An arginine on a helix of the target, an acetyltransferase, lies among several side chains of a 64-residue helical minibinder. The site also includes a second arginine on that helix, neighbouring strands and short loops. All structures and outcomes described here are computed, and none comes from an assay.

The target sequence is: MSDPIAIRSLNGVQTAALADALAEILIDCVEGGASVGFMQALTRKVAQDFWHGVAGSVARGERTLLIAQDPAGTVQGTVQLITSMPPNQPHRADIAKMLVHRRARRQGVAGRLLASAEQAAREQGKSMLVLDTETGGQAERLYARHGWIRVGEIPNYALKPDGRPCATSYFYKLL

The starting binder is: MKTKSEALEELKKKFLEAANALMDLVEEYEESGVLSEEEAEELFRFLMDVQAEFMEVYFRLKAQ

Predicted starting complex, target first:
Amino acid sequence: MSDPIAIRSLNGVQTAALADALAEILIDCVEGGASVGFMQALTRKVAQDFWHGVAGSVARGERTLLIAQDPAGTVQGTVQLITSMPPNQPHRADIAKMLVHRRARRQGVAGRLLASAEQAAREQGKSMLVLDTETGGQAERLYARHGWIRVGEIPNYALKPDGRPCATSYFYKLL
Amino acid sequence: MKTKSEALEELKKKFLEAANALMDLVEEYEESGVLSEEEAEELFRFLMDVQAEFMEVYFRLKAQ
């Protein structure tokens, strides 16, 4: 059987058109406890507004949005490559908002999204990637297994959706 | 035969490949129940720390 999940980039119009599907993924991740910038009171409207903001950012060329999509057209995951960097950092980009719906876990979706984001970064002339993720979360192992180097953690960095504080771990990867 | 830069790149490649293989095994043993979640986390943290230390040495030697 061929791989049922495809990774693709979206332009701003496509991102806006999929804002509802992307909102579902964000809500699922926050509901599962992911510290991704939102609290447990996240509403569908707020999630949709976030993705419309991302759509605008994509349209301005500030980031690349990748999605994992099955043959039926269902979006199962997403990741952002943020490329609008200060002028002294033209070689650098950030990876952010790696989100995979619980229904698509354990299928290697996050790893494929990550590899595709790294390849997109290479194609855009980036040679240094940075990300941060909740200390002690499952994503740390994903990044380490994909050759990302953990450089440290910052305590009390953010809140989990239920209000408990959490640390973040910073990782980099040379391309 | 090889330059220092080429040797360091080869060492980096081999080191990271080995670390990734060990992390894959740790995950496999956790999933099968041979290792507990706490034991697997300890090994992942150790492997991540060793990767970071290797890269510090790599950059120091590369800069010389």
């Amino acid at each position: 059987m061929s791989d049922p999940i495809a990774i693709r980039s979206l332009n701003g119009v496509q991102t806006a058109a999929l804002a509802d599907a992307l909102a579902e993924i964000l809500i699922d991740c926050v509901e599962g406890g992911a510290s991704v910038g939102f609290m447990q009171a996240l509403t569908r409207k707020v999630a949709q507004d976030f993705w419309h903001g991302v759509a605008g950012s994509v349209a301005r060329g500030e980031r690349t949005l990748l999605i994992a999509q099955d043959p039926a057209g269902t979006v199962q995951g997403t990741v952002q490559l943020i490329t609008s960097m200060p002028p002294n950092q033209p070689h650098r980009a950030d990876i952010a908002k790696m989100l995979v719906h619980r229904r698509a876990r354990r299928q290697g979706v996050a790893g494929r999204l990550l590899a595709s984001a790294e390849q997109a970064a290479r194609e855009q002339g980036k040679s240094m990637l940075v990300l941060d993720t909740e200390t002690g979360g499952q994503a740390e192992r994903l990044y380490a297994r994909h050759g990302w180097i953990r450089v440290g953690e910052i305590p009390n960095y953010a809140l989990k959706p239920d209000g408990r504080p959490c640390a973040t771990s910073y990782f980099y990867k040379l391309l | 035969m090889k330059t220092k830069s080429e040797a360091l790149e080869e060492l980096k490649k081999k080191f990271l490949e080995a670390a990734n293989a060990l992390m894959d095994l740790v995950e496999e043993y956790e999933e099968s129940g041979v290792l507990s979640e706490e034991e697997a986390e300890e090994l992942f943290r150790f492997l991540m720390d060793v990767q970071a230390e290797f890269m510090e040495v790599y950059f120091r030697l590369k800069a010389q």

Residues numbered up to 64 belong to the binder, and those above 100 to the target. Initially, the binder's first helix surrounds the target's Arg145 with Asn20, Met23, Asp24 and Glu27, while Glu30 pairs with Arg141. Its second helix runs past Arg141 and Ala144 onto the strands bearing Ile149, Tyr172 and Leu174. Each step is compared with the parent sequence, meaning the best design so far.

The predicted verdict on Met55Tyr is greatly improved binding. On the second helix, both side chains rest against the target's Ile149, but the broad aromatic ring may cover this nonpolar strand surface better. The surroundings also shift: Leu16 reaches Gly147 and Met23 gains a backbone hydrogen bond with Arg145, while Phe44, Met48 and Phe59 each lose a contact and Arg45 approaches the like-charged Arg150. Tyr55 enters the parent sequence.

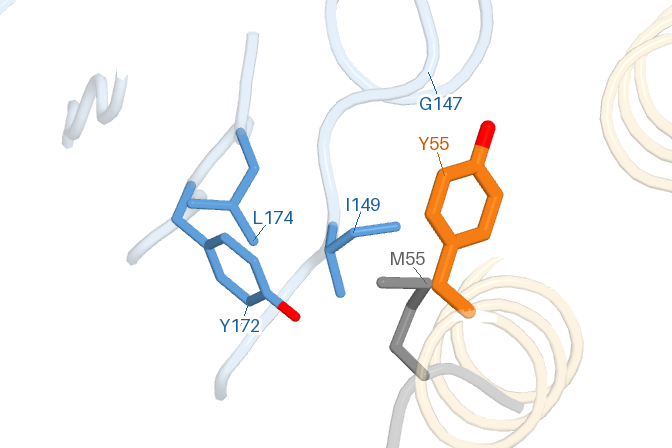
Met55Tyr with the old side chain in gray, the new one in orange, and the target's Gly147, Ile149, Tyr172 and Leu174 in blue. These views use one predicted model apiece and draw its polar contacts as dashes; the discussion ignores those that don't recur across predictions.

Once Phe44Asp and Ala52Arg are in the sequence, affinity is expected to be higher. Both lie on the second helix. Asp44 keeps the phenylalanine's contact with the target's Arg141 and adds a salt bridge. Ala52 only grazes the strand, whereas the longer Arg52 lies against Ile149 and hydrogen-bonds to the backbone of Arg150. Either could account for the gain, and both are carried forward.

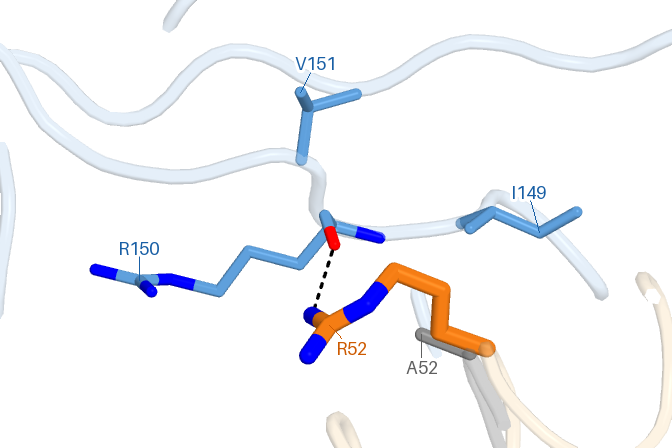
Ala52Arg with the target's Ile149, Arg150 and Val151.

The computed outcome of Met23Asp with Gln51Tyr is a large loss of binding. In the parent sequence, Met23 sits against the target's Arg141 and Ala144, and Gln51, on the second helix, hydrogen-bonds to the backbone of Ala144 and Trp148. The variant cannot be placed reliably, so its contacts are unknown. Burying a carboxylate or replacing the amide with a bulky ring could each be costly. Neither substitution is kept.

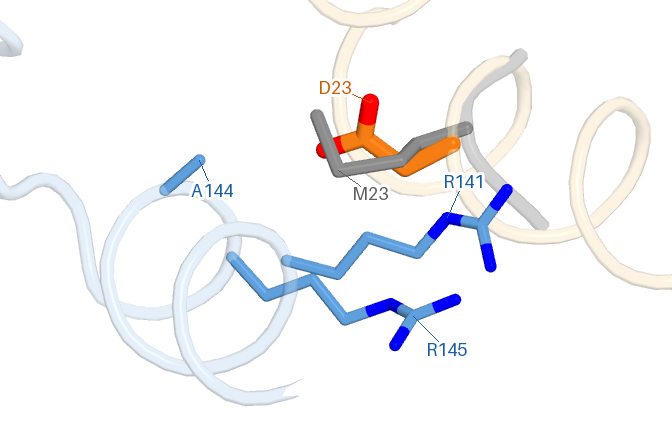
Met23Asp, laid onto the earlier design's pose, with the target's Arg141, Ala144 and Arg145.

For Glu41Gln, the predicted verdict is improved binding. This second-helix residue only brushes the target's Gly136 before and after, so the contacts do not explain the gain. Glu41 lies near the target's Glu140 in the starting model, and removing a negative charge from that neighbourhood may help. Gln41 joins the parent sequence.

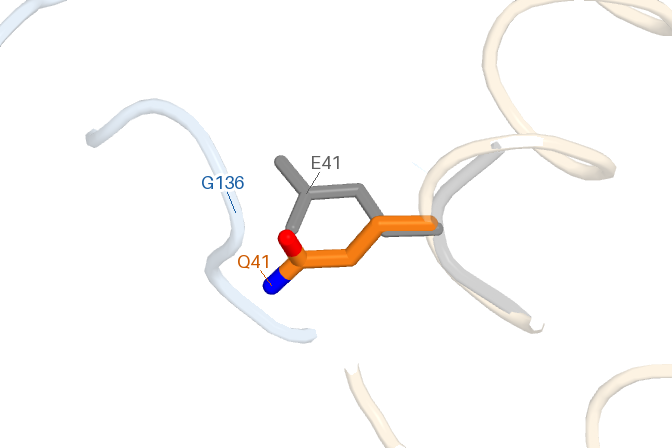
Glu41Gln with the target's Gly136.

With Met23Phe in the sequence, modelled affinity is lower. The methionine fits against the target's Arg141, Ala144 and Arg145, while the phenylalanine here reaches only the latter two. A rigid ring probably adapts to this helical surface less well than a flexible chain, and Met23 stays.

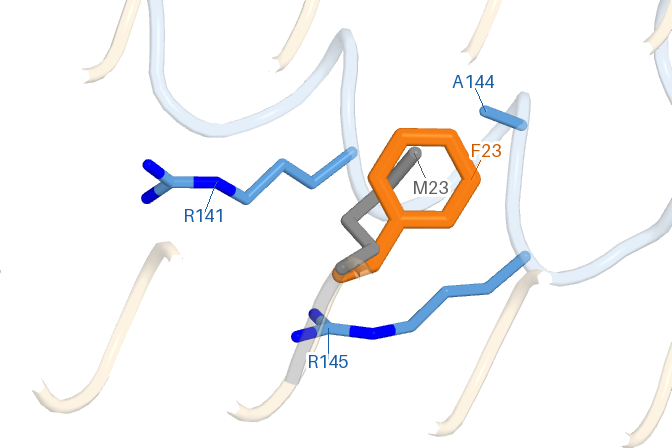
Met23Phe with the target's Arg141, Ala144 and Arg145.

The outcome of Glu56Asn is no real change in predicted binding. Glu56, on the second helix, has no stable contact with the target, and the asparagine merely skims Tyr172. The position appears too peripheral for this change to matter, and the parent sequence stands.

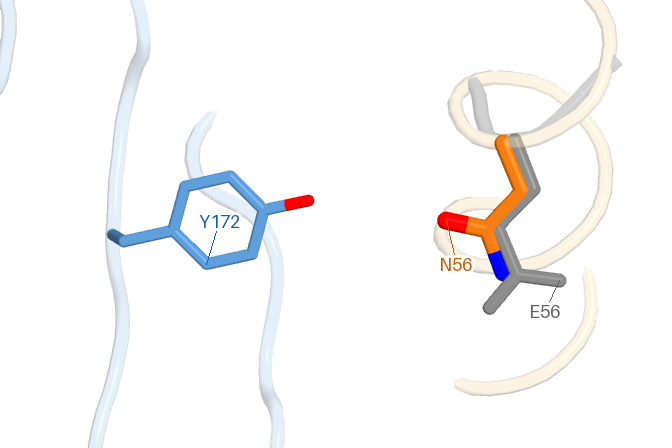
Glu56Asn with the target's Tyr172.

The computed verdict on Val34Ile is unchanged binding. The residue sits in the loop between the binder's helices, where neither side chain engages the target. The extra carbon has no target surface to cover, and valine is retained.

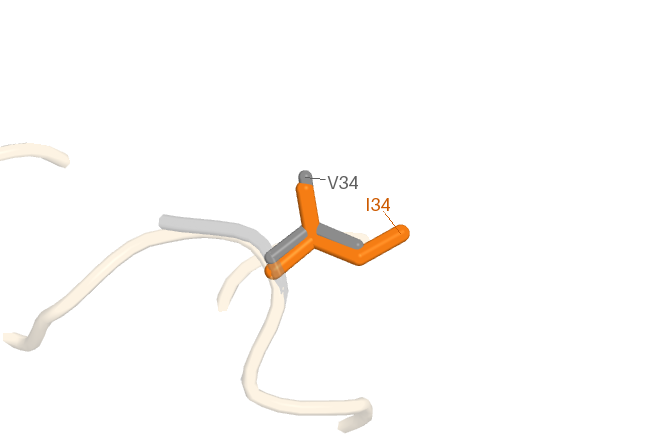
Val34Ile, with no target residue near enough to be drawn.

Once Leu25Ala is introduced, affinity is predicted to stay about the same. Neither side chain at this first-helix position makes a lasting contact with the target. A salt bridge appears elsewhere, between Arg45 and the target's Glu153, without evident benefit. The substitution is not adopted.

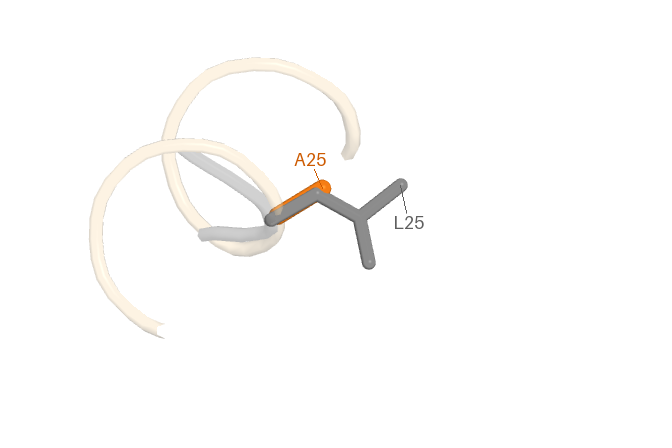
Leu25Ala, with no target residue within drawing range.

The modelled outcome of Leu16Lys is a large loss of binding. Leu16, on the first helix, covers the target's loop residue Gly147. The lysine lies against Arg145 instead, and Met23 loses contact with Arg141. Glycine leaves its backbone accessible to a close nonpolar neighbour, so giving up that cover while bringing a positive charge toward an arginine is a plausible cause. Leu16 remains.

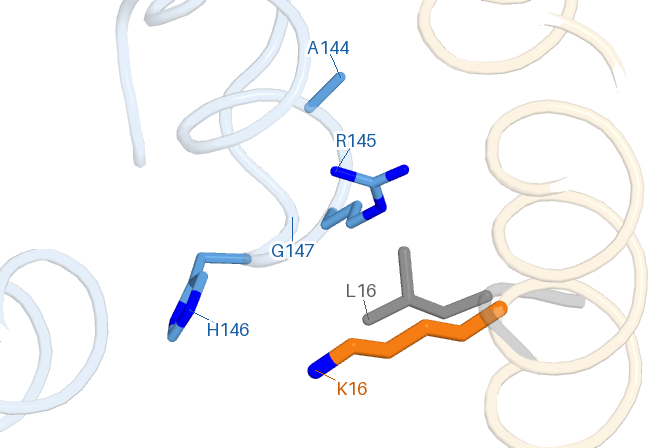
Leu16Lys with the target's Ala144, Arg145, His146 and Gly147.

The verdict on Asn20Asp is sharply reduced predicted binding. Asn20 rests on the target's Arg145 and hydrogen-bonds to its backbone. Aspartate trades that bond for a salt bridge, and although Met23 gains a backbone bond to Arg145, the Leu16 contact with Gly147 and the Met23 contact with Arg141 disappear. An amide can donate a hydrogen bond to a backbone carbonyl and a carboxylate cannot, which may be why charge pairing fails to compensate. Asn20 is kept.

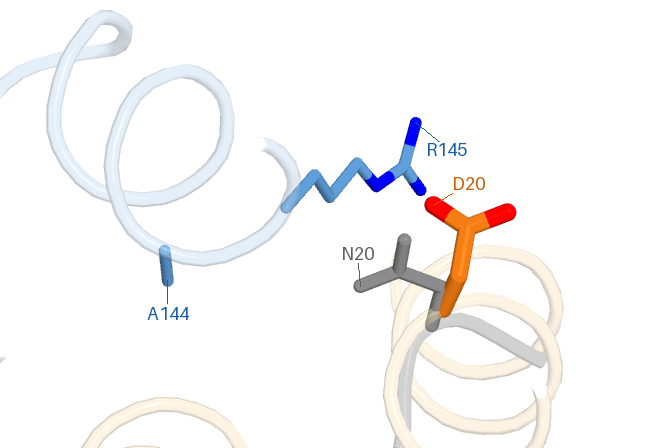
Asn20Asp with the target's Ala144 and Arg145.

Once Phe59Leu is in the sequence, affinity is expected to be higher. Near the end of the second helix, both residues contact the target's Leu174. With leucine present, however, Tyr55 extends onto Tyr172 and Leu174, while Gln51 gives up its hydrogen bond to Trp148. The smaller side chain seems to let the tyrosine settle across the strands. Leu59 becomes part of the parent sequence.

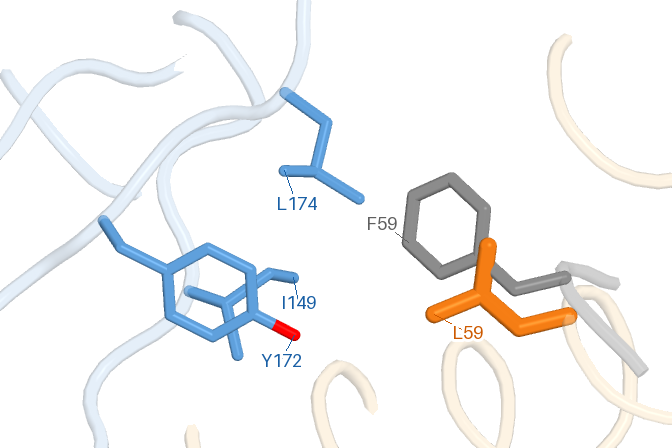
Phe59Leu with the target's Ile149, Tyr172 and Leu174.

The predicted outcome of Glu31Asp is essentially no change in binding. Glu31, late in the first helix, forms a salt bridge with the target's loop residue Arg106, which the shorter aspartate hardly reaches. This outlying pair apparently contributes little. The parent sequence is unchanged.

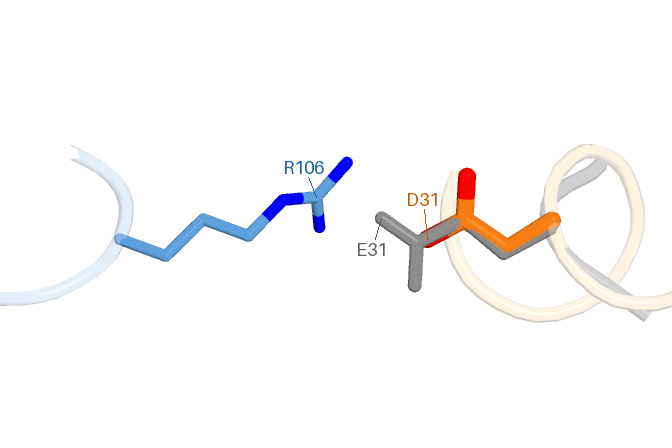
Glu31Asp with the target's Arg106.

For Glu27Asp together with Asp44Phe, the computed verdict is reduced binding. Glu27 lies along the target's Arg141 and pairs with Arg145, whereas Asp27 pairs with both but loses the packing. Restoring Phe44 preserves contact with Arg141 and removes a salt bridge to it. Met23 also leaves Arg141, and the links from Glu31 to Arg106 and from Gln41 to the Gly136 backbone are lost. The cost cannot be assigned to either substitution alone, and both are dropped.

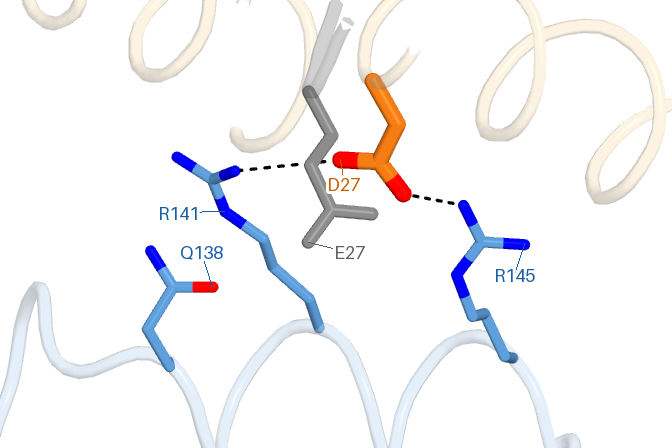
Glu27Asp with the target's Gln138, Arg141 and Arg145.

With Asn20Gly in place, modelled affinity is much lower. Glycine has no side chain to pack against the target's Arg145 or bond to its backbone, and Met23 again loses Arg141. Glycine may also weaken the helix, but the feature shared with Asn20Asp is loss of the amide's hydrogen bond, which suggests that this bond helps seat the first helix. Asn20 stays.

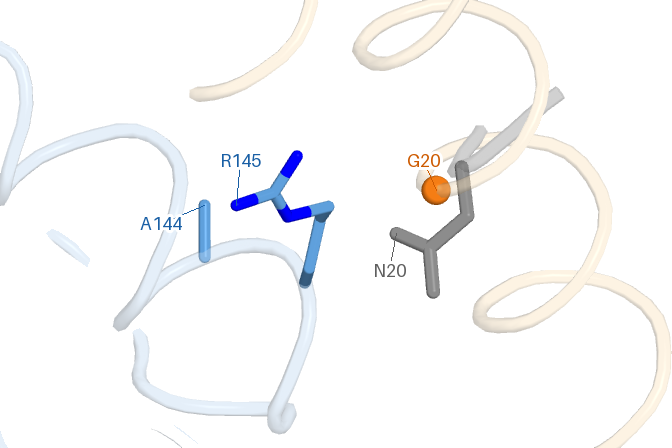
Asn20Gly with the target's Ala144 and Arg145.

The outcome of Glu56Asn, now alongside Leu59, is again no real change in predicted binding. The asparagine makes only glancing contact with the target's Tyr172, where glutamate makes no steady contact at all. Glu56 is retained.

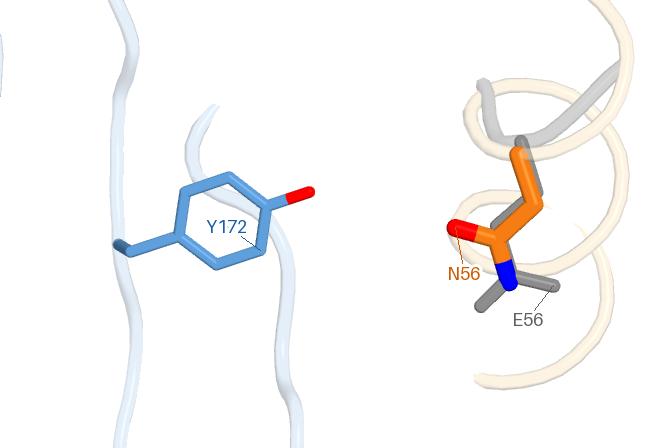
Glu56Asn in the Leu59 background, with the target's Tyr172.

The computed verdict on Leu11Ile with Met23Phe is greatly reduced binding. Position 11, early in the first helix, stays clear of the target in either form. Phe23 this time touches Arg141, Ala144 and Arg145, just as methionine does, but Leu16 loses Gly147. Because Met23Phe is also unfavourable alone, the ring probably contributes, through poor fit more than any one missing contact. An added cost from Ile11 cannot be excluded, and neither is kept.

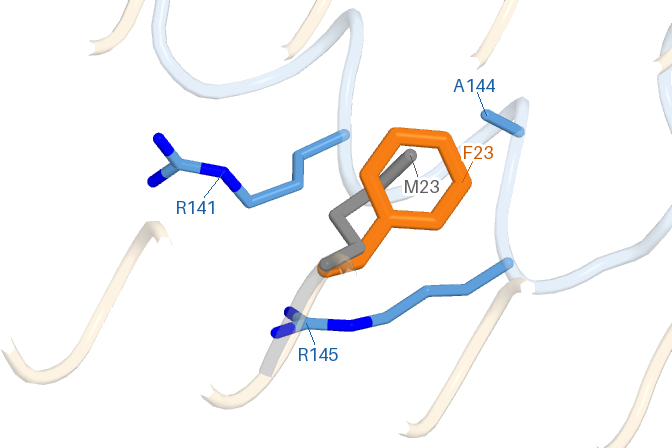
Met23Phe in the variant also carrying Leu11Ile, with the target's Arg141, Ala144 and Arg145.

Once Leu25Ala is placed in the current parent sequence, affinity is expected to be unchanged. As before, neither leucine nor alanine engages the target, consistent with a position outside the interface. Leu25 remains.

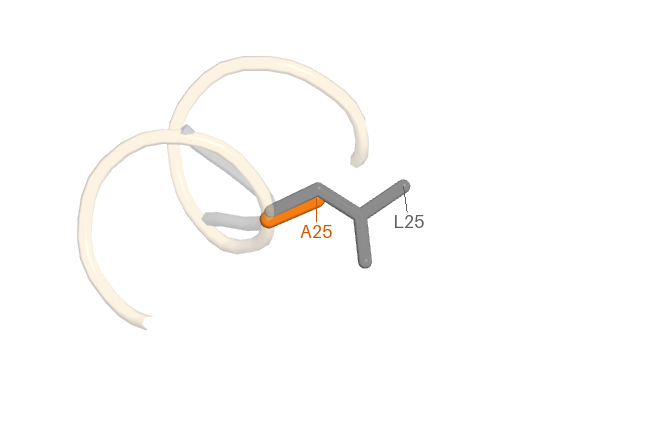
Leu25Ala in the Leu59 background, with no target residue close enough to be drawn.

The modelled outcome of Arg45Trp is no appreciable change in binding. Arg45, on the second helix, pairs with the target's Glu153 but lies against the like-charged Arg150. Tryptophan contacts Thr135 and Arg150 and hydrogen-bonds to Glu140, while Gln41 and Gln51 lose their bonds to the target backbone. The gains and losses appear to cancel, and Arg45 stays.

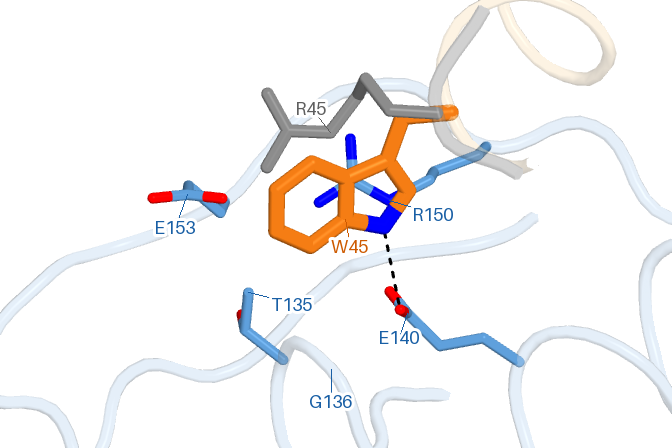
Arg45Trp with the target's Thr135, Gly136, Glu140, Arg150 and Glu153.

The predicted verdict on Glu31Gln is unchanged binding. The neutral amide abandons the salt bridge with the target's Arg106 and finds no stable replacement. As with Glu31Asp, the pair seems dispensable, and the substitution is not adopted.

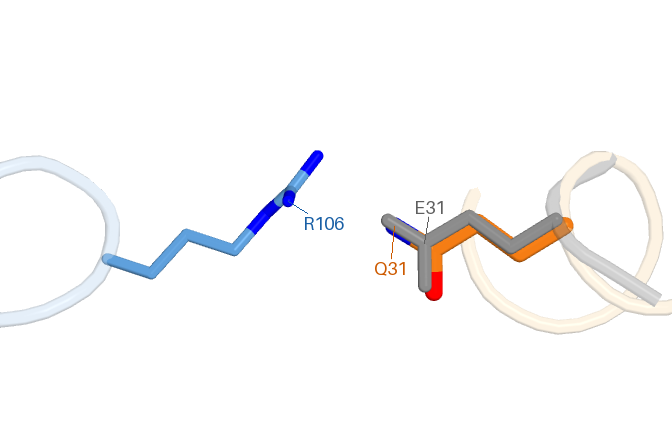
Glu31Gln with the target's Arg106.

The best design overall carries Glu41Gln, Phe44Asp, Ala52Arg, Met55Tyr and Phe59Leu, all on the second helix. It is predicted to bind far better than the starting binder, with a confidently modelled interface.

Its sequence is: MKTKSEALEELKKKFLEAANALMDLVEEYEESGVLSEEEAQELDRFLMDVQREFYEVYLRLKAQ

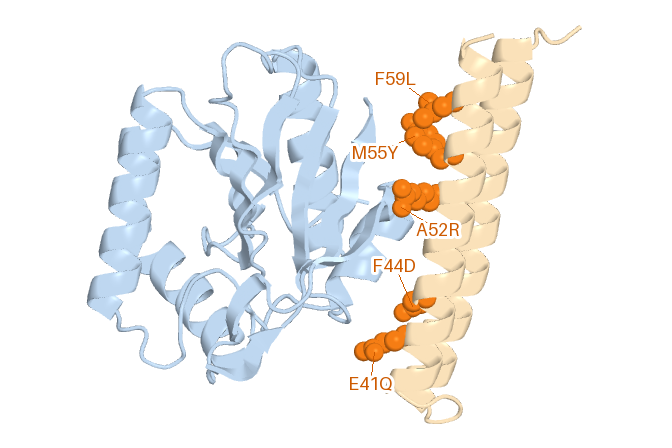
The final complex, with the target in pale blue, the binder in pale orange and side chains that differ from the start as orange spheres.

The predictions favor a binder that fits closely around the target's Arg141, Ala144 and Arg145. This calls for nonpolar Leu16 over Gly147, an amide at position 20 bonding to the Arg145 backbone, and flexible methionine at position 23. Acidic Asp24, Glu27, Glu30 and Asp44 complement the two arginines, although their individual contributions are not isolated. Along the second helix, the models favor neutral glutamine at 41, an aromatic tyrosine at 55 across Ile149, Tyr172 and Leu174, and leucine in place of phenylalanine at 59. Met48, Gln51 and Arg52 complete the surface, the latter two bonding to the target backbone.

The predictions argue against lysine at 16, aspartate or glycine at 20, and phenylalanine at 23, as well as the combinations of Asp23 with Tyr51 and Asp27 with Phe44. The substitutions tried at 25, 31, 34, 45 and 56 make little computed difference. On this basic site, an extra salt bridge appears to be no replacement for close packing and a well-placed backbone hydrogen bond.